Student: The target is a PepSY domain-containing protein from Bacillus sp. LL01, possibly just one domain of it: MFLFIIGNYFHEEPKLQVEMIAFNELTAEERSRILVSPKDSSVQEMTVDEELASQLNTVRVGASLYKVIFNHTQTDSKGNLFVYVDMEREEVVGKGNVGE

The starting design is a 93-residue minibinder: SDEMLSRAVDYLIKLVKLEKEFMNLVVSKATDPERYASQVRIIDDSFEAATEAWENGGDKEEIIEMLEDIVEMTEALIRKIRKREKELAAAAQ

Modelled complex:
Amino acid sequence: MFLFIIGNYFHEEPKLQVEMIAFNELTAEERSRILVSPKDSSVQEMTVDEELASQLNTVRVGASLYKVIFNHTQTDSKGNLFVYVDMEREEVVGKGNVGE
Amino acid sequence: SDEMLSRAVDYLIKLVKLEKEFMNLVVSKATDPERYASQVRIIDDSFEAATEAWENGGDKEEIIEMLEDIVEMTEALIRKIRKREKELAAAAQ
Repeated sequence: MFLFIIGNYFHEEPKLQVEMIAFNELTAEERSRILVSPKDSSVQEMTVDEELASQLNTVRVGASLYKVIFNHTQTDSKGNLFVYVDMEREEVVGKGNVGE
Repeated sequence: SDEMLSRAVDYLIKLVKLEKEFMNLVVSKATDPERYASQVRIIDDSFEAATEAWENGGDKEEIIEMLEDIVEMTEALIRKIRKREKELAAAAQ
């Protein structure tokens, strides 16, 4: 049991690093939309297609990004807050709301 | 294994740092930040105790439990603040 719990932390470590980069680049207003913890997110690795490259301008087609969606951050007019993280450069390359 | 425990401590320290940073923001934006000062102090003191134990070669399983308790306290405080701020906003409508 204890080893199983420790093994879960190993699996969460890469996610936490991406979440820390994402959180550090949020404005105070964006951070205030998070309810309890920045760890309450989903992190999806993705490859940049032509549409996304044209939207972001700072990334090339075929580049690898992480999309961090902060759960439970929707407002009356906006879906959940998300951030694109380029782990090679360790920086945020875009932000938005789900459904925009 | 001892290596697994050490990596778990490292993970939990990073998590506590992130959640404390967020807690401090939430407290700073609260209507009455002083309301939560004693709970913030308990969390801060507990984290210093855990990191000092880690730096001094303390028992890793005990340090993990200390850090897990700190995560729980931090998240509980954040939830408490969020609930009260929502209630205050509703009352102001």

Where do they meet?

Tutor: Binder helices 1 and 3 face a helical stretch of the target, from Phe2 to Ser32, and the loop after it, from Ile34 to Lys39. Every structure and outcome here comes from computation, not experiment. Each design is compared with the baseline, the best one so far.

Student: Does Glu21Gln, in binder helix 1, leave binding intact?

Tutor: Yes, it is predicted to be essentially untouched. Glutamine still lies against target Phe23 and trades a salt bridge with target Arg31 for a hydrogen bond to target Asn24. We keep Glu21.

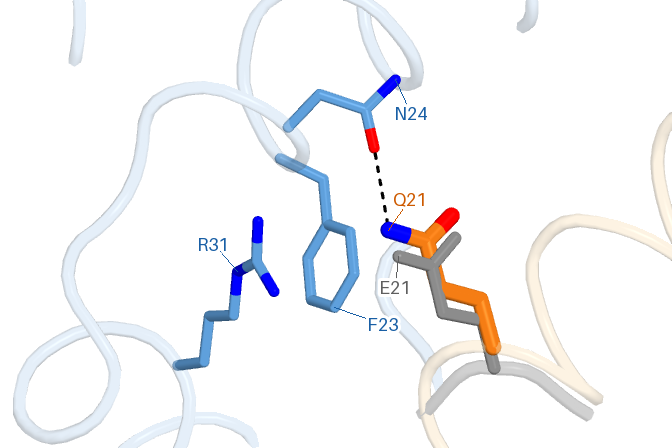
Glu21Gln near target Phe23, Asn24 and Arg31, with the old side chain gray, the new one orange and target residues blue. Dashes in these pictures mark polar contacts in a single prediction; only those that persist from model to model count as bonds in the text.

Student: What happens when helix 3 carries Glu75Asp?

Tutor: Predicted binding deteriorates sharply. Glutamate touches target Val36 and pairs with target Lys39. Aspartate, equally charged but a carbon shorter, holds neither, and neighboring contacts with the target loop also go. Reach seems to matter, so Glu75 stays.

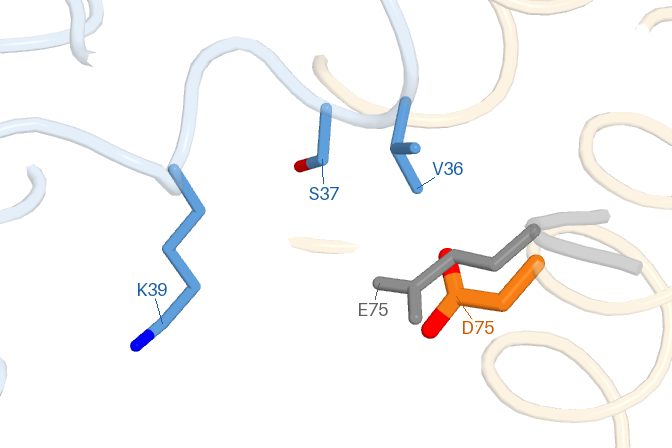
Glu75Asp with target Val36, Ser37 and Lys39.

Student: Would Phe22Trp, in helix 1, make the binder worse or better?

Tutor: Much worse, by prediction. Phenylalanine nestles between target Phe23 and loop residues Ile34 to Pro38. With tryptophan, the binder cannot be placed reliably, perhaps because the larger ring does not fit.

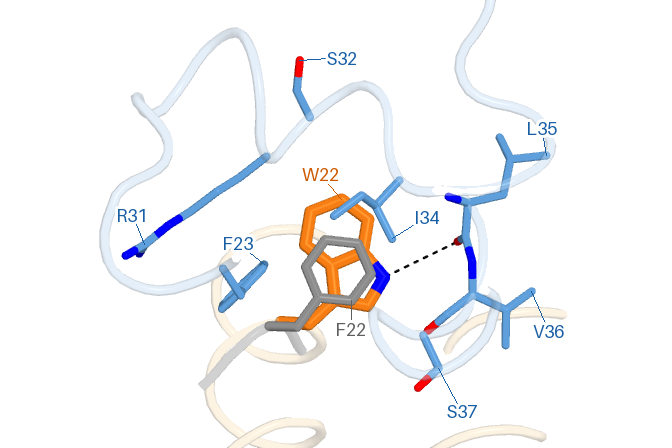
Phe22Trp beside target Phe23, Arg31, Ser32 and Ile34 to Ser37.

Student: If the baseline acquires Glu21Asp, which way does binding move?

Tutor: Probably nowhere; the prediction stays flat. The shorter side chain loses target Phe23 and Arg31 with no replacement, suggesting those contacts contribute little. The baseline stands.

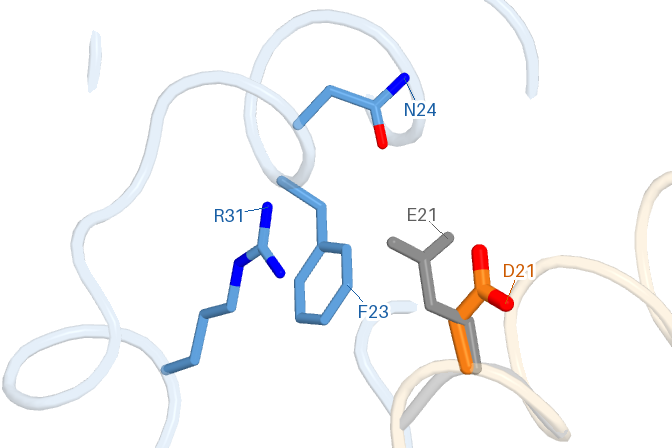
Glu21Asp near target Phe23, Asn24 and Arg31.

Student: Does binding survive Leu15Met in helix 1?

Tutor: It is predicted to be badly impaired. Leucine touches target Leu16 and Lys39; methionine keeps only Lys39. Branched leucine may fill this space better than a flexible chain, though the modest contact changes hardly explain so large a drop.

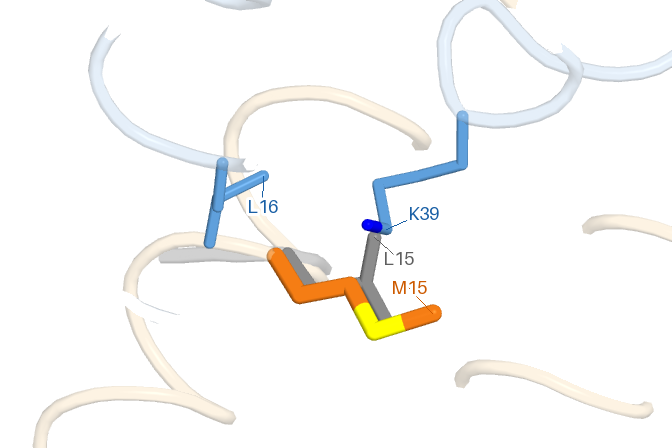
Leu15Met with target Leu16 and Lys39.

Student: What happens with Glu19Met, further along that helix?

Tutor: Binding probably deteriorates a great deal. Methionine still touches target Ser37 but cannot reproduce glutamate's hydrogen bond to it. Binder Glu75 also loses target Val36 and Lys39, so the polar link may help position the loop.

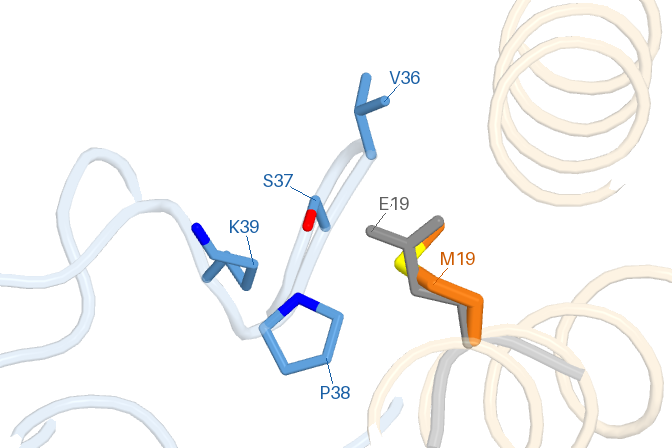
Glu19Met beside the target loop from Val36 to Lys39.

Student: Would Ile78Val, in helix 3, be worse or better?

Tutor: Better, according to the prediction, and it becomes the baseline. The smaller valine still meets target Val36, and binder Arg82 now leans on target Leu35. That extra contact also appears with Leu15Met and Glu19Met, however, so the contacts leave the gain unexplained.

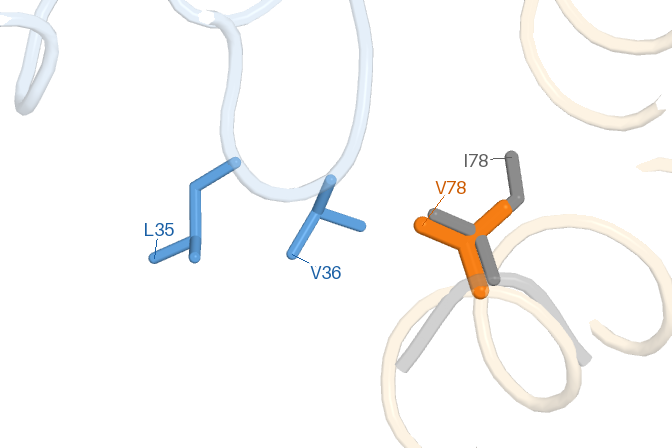
Ile78Val with target Leu35 and Val36.

Student: Where does binding go if we add Met4Glu, early in helix 1?

Tutor: Most likely it stays flat. Methionine rests against target Ile6 and Phe10, while glutamate keeps only Phe10. This end of the interface seems to tolerate a charge, but Met4 stays.

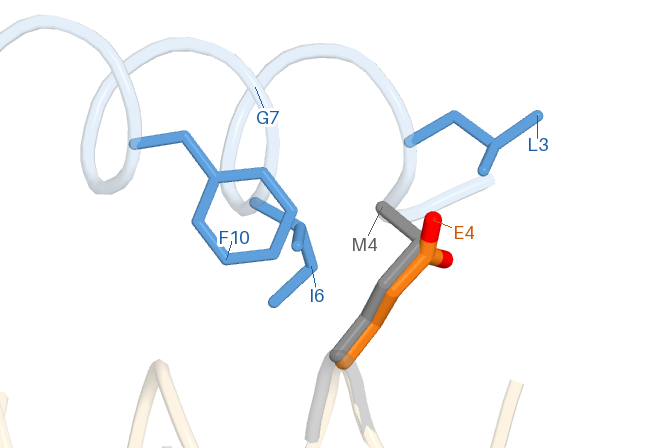
Met4Glu near target Leu3, Ile6, Gly7 and Phe10.

Student: Does Glu19Ala leave binding intact?

Tutor: No, the predicted damage is severe. Alanine loses hold of target Ser37 altogether. Both a long and a short nonpolar replacement fare poorly, which points to the hydrogen bond as what binder Glu19 supplies.

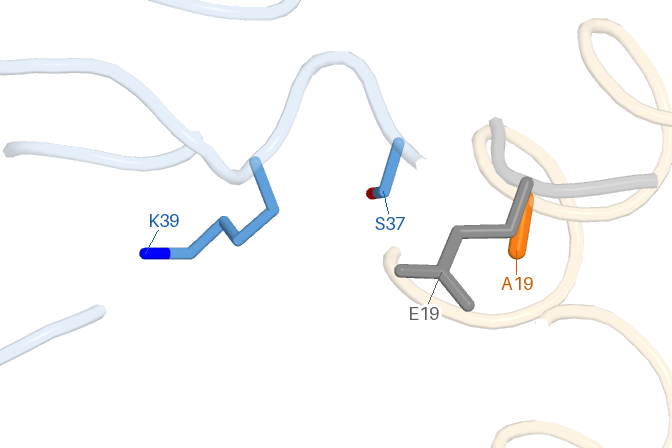
Glu19Ala with target Ser37 and Lys39.

Student: What happens when helix 1 carries Leu18Trp?

Tutor: Binding probably improves, and this is the new baseline. Leucine touches target Met20, Phe23 and Pro38. Tryptophan keeps those and extends to the target's Leu16, Glu19 and Lys39. Its broad ring spans helix and loop, apparently outweighing binder Glu21's loss of target Phe23 and Arg31.

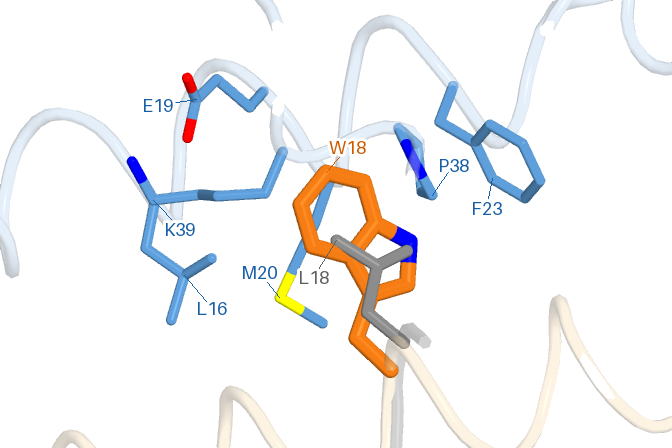
Leu18Trp among target Leu16, Glu19, Met20, Phe23, Pro38 and Lys39.

Student: Would Phe22Tyr make things worse or better?

Tutor: Far worse, in the prediction. Tyrosine preserves the ring's contacts and adds hydrogen bonds to the backbone of target Arg31 and Ile34, so the contacts do not account for the loss. As with tryptophan, the site may object to anything larger than phenylalanine, and burying a hydroxyl can be costly.

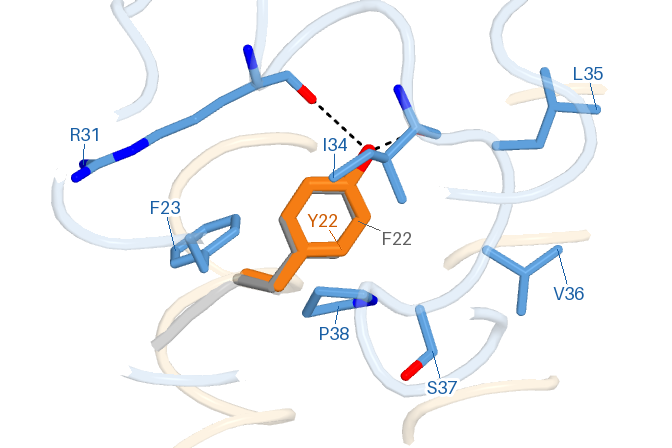
Phe22Tyr beside target Phe23, Arg31 and Ile34 to Pro38.

Student: With Lys14Arg in helix 1, which way does binding move?

Tutor: It is expected to hold steady. Either positive side chain forms a salt bridge with target Glu13, although with arginine binder Leu15 slips off target Leu16. We retain lysine.

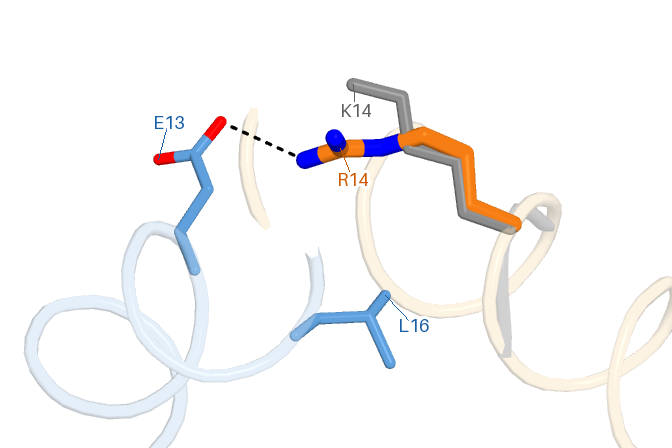
Lys14Arg with target Glu13 and Leu16.

Student: Is binding preserved with Ala8Val in the same helix?

Tutor: Yes, with essentially no predicted change. Valine adds target Ile5 to alanine's partners, Ile6 and Tyr9. Nearby, binder Met4 and Arg7 gain target Tyr9, while binder Leu12 and Glu68 lose it. Gains and losses seem to cancel, and Ala8 stays.

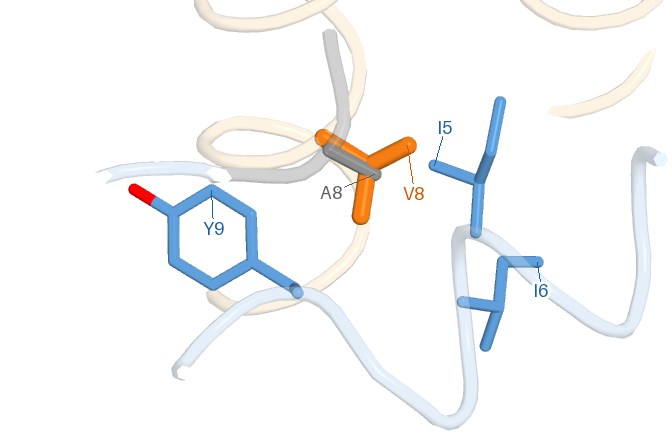
Ala8Val with target Ile5, Ile6 and Tyr9.

Student: What does Trp18Lys do to binding?

Tutor: Predicted binding falls steeply. With the ring that spans target helix and loop gone, no dependable bound arrangement emerges. A slim, charged lysine presumably suits this largely hydrophobic patch poorly, especially near target Lys39.

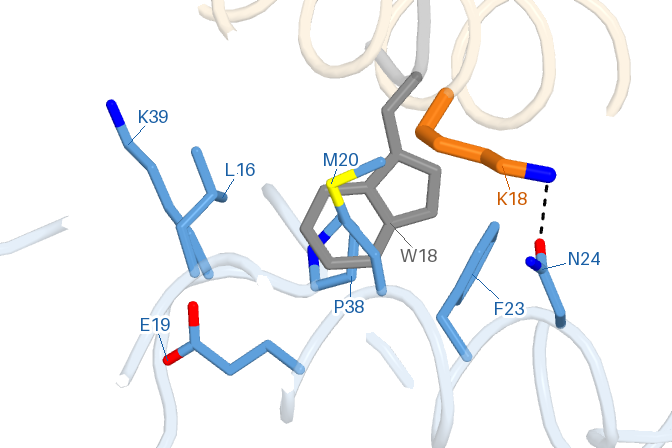
Trp18Lys among target Leu16, Glu19, Met20, Phe23, Asn24, Pro38 and Lys39.

Student: Would Leu25Phe, late in helix 1, be worse or better?

Tutor: Better, as modelled, so we carry it forward. Leucine meets only target Arg31, whereas phenylalanine also covers Ala28 and Ser32, and binder Arg82 gains a hydrogen bond to the Ser32 backbone. The wider ring plausibly engages more of this target helix.

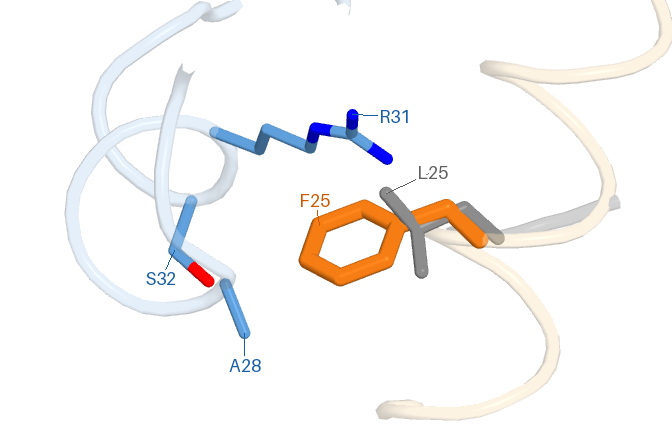
Leu25Phe with target Ala28, Arg31 and Ser32.

Student: If the binder's Asn24 is substituted, as Asn24Asp, where does binding go?

Tutor: Probably nowhere. Neither side chain at this helix 1 position has a lasting contact with the target, which fits the level prediction. The baseline is unchanged.

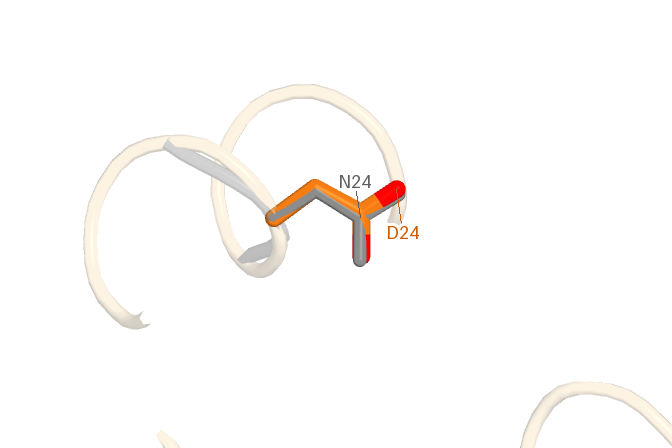
Asn24Asp on the binder, with no target residue close enough to draw.

Student: Does Phe25Glu leave binding intact?

Tutor: Yes, it is predicted to be about the same. The ring's packing disappears, as does binder Arg82's bond to target Ser32, but glutamate forms a salt bridge with target Arg31. Charge pairing apparently compensates. Phe25 stays.

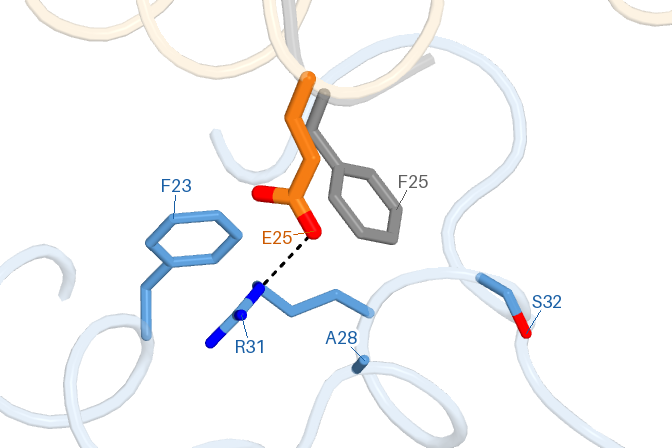
Phe25Glu near target Phe23, Ala28, Arg31 and Ser32.

Student: What happens with Glu21Gln on the present baseline?

Tutor: Binding probably stays level. Both side chains now only graze target Phe23, Asn24 and Arg31, so the charge seems to count for little. We keep glutamate.

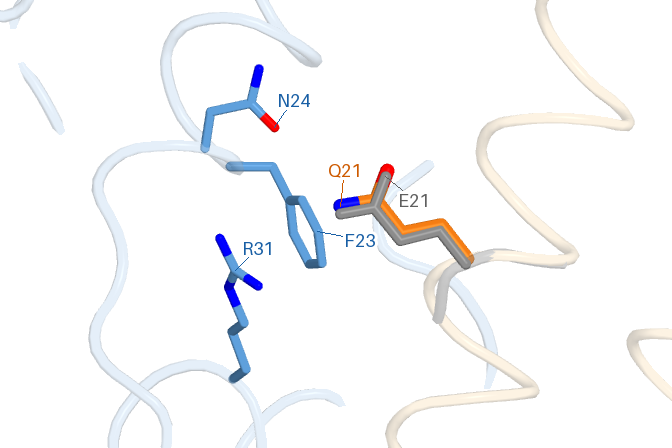
Glu21Gln on the present baseline, near target Phe23, Asn24 and Arg31.

Student: Which design is best overall?

Tutor: The one combining Ile78Val, Leu18Trp and Leu25Phe. It is predicted to bind far better than the start, with a confidently modelled interface: SDEMLSRAVDYLIKLVKWEKEFMNFVVSKATDPERYASQVRIIDDSFEAATEAWENGGDKEEIIEMLEDIVEMTEALVRKIRKREKELAAAAQ

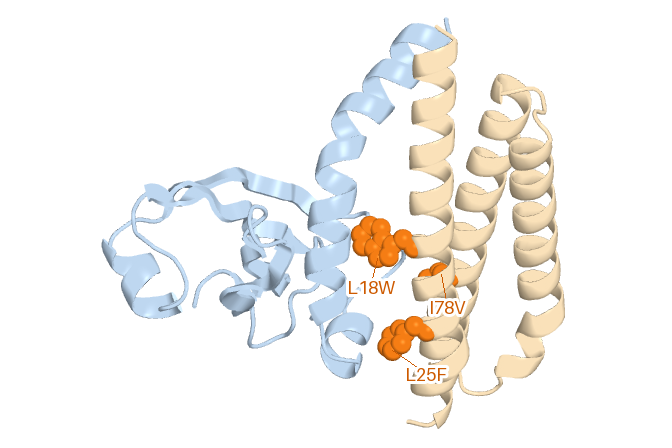
The final complex, with the target pale blue, the binder pale orange and side chains that differ from the start as orange spheres.

Student: So what does this target want from a binder?

Tutor: The predictions favor a close fit around target Phe23 and the Ile34 to Lys39 loop. On binder helix 1, that means a broad aromatic at 18, phenylalanine specifically at 22, leucine at 15, and glutamate at 19 to hydrogen-bond with target Ser37. Position 25 can address target Arg31 with either a ring or a negative charge. On helix 3, they favor glutamate's reach at 75 and valine at 78, both against target Val36. Binder Arg82 holds the target backbone and Tyr11 lies along the target's helical stretch, though neither is tested by substitution.

Binder positions 4, 8, 14, 21 and 24 tolerate the changes tried. The predictions argue against enlarging Phe22, shortening Glu75, making Glu19 nonpolar, and placing methionine at 15 or lysine at 18.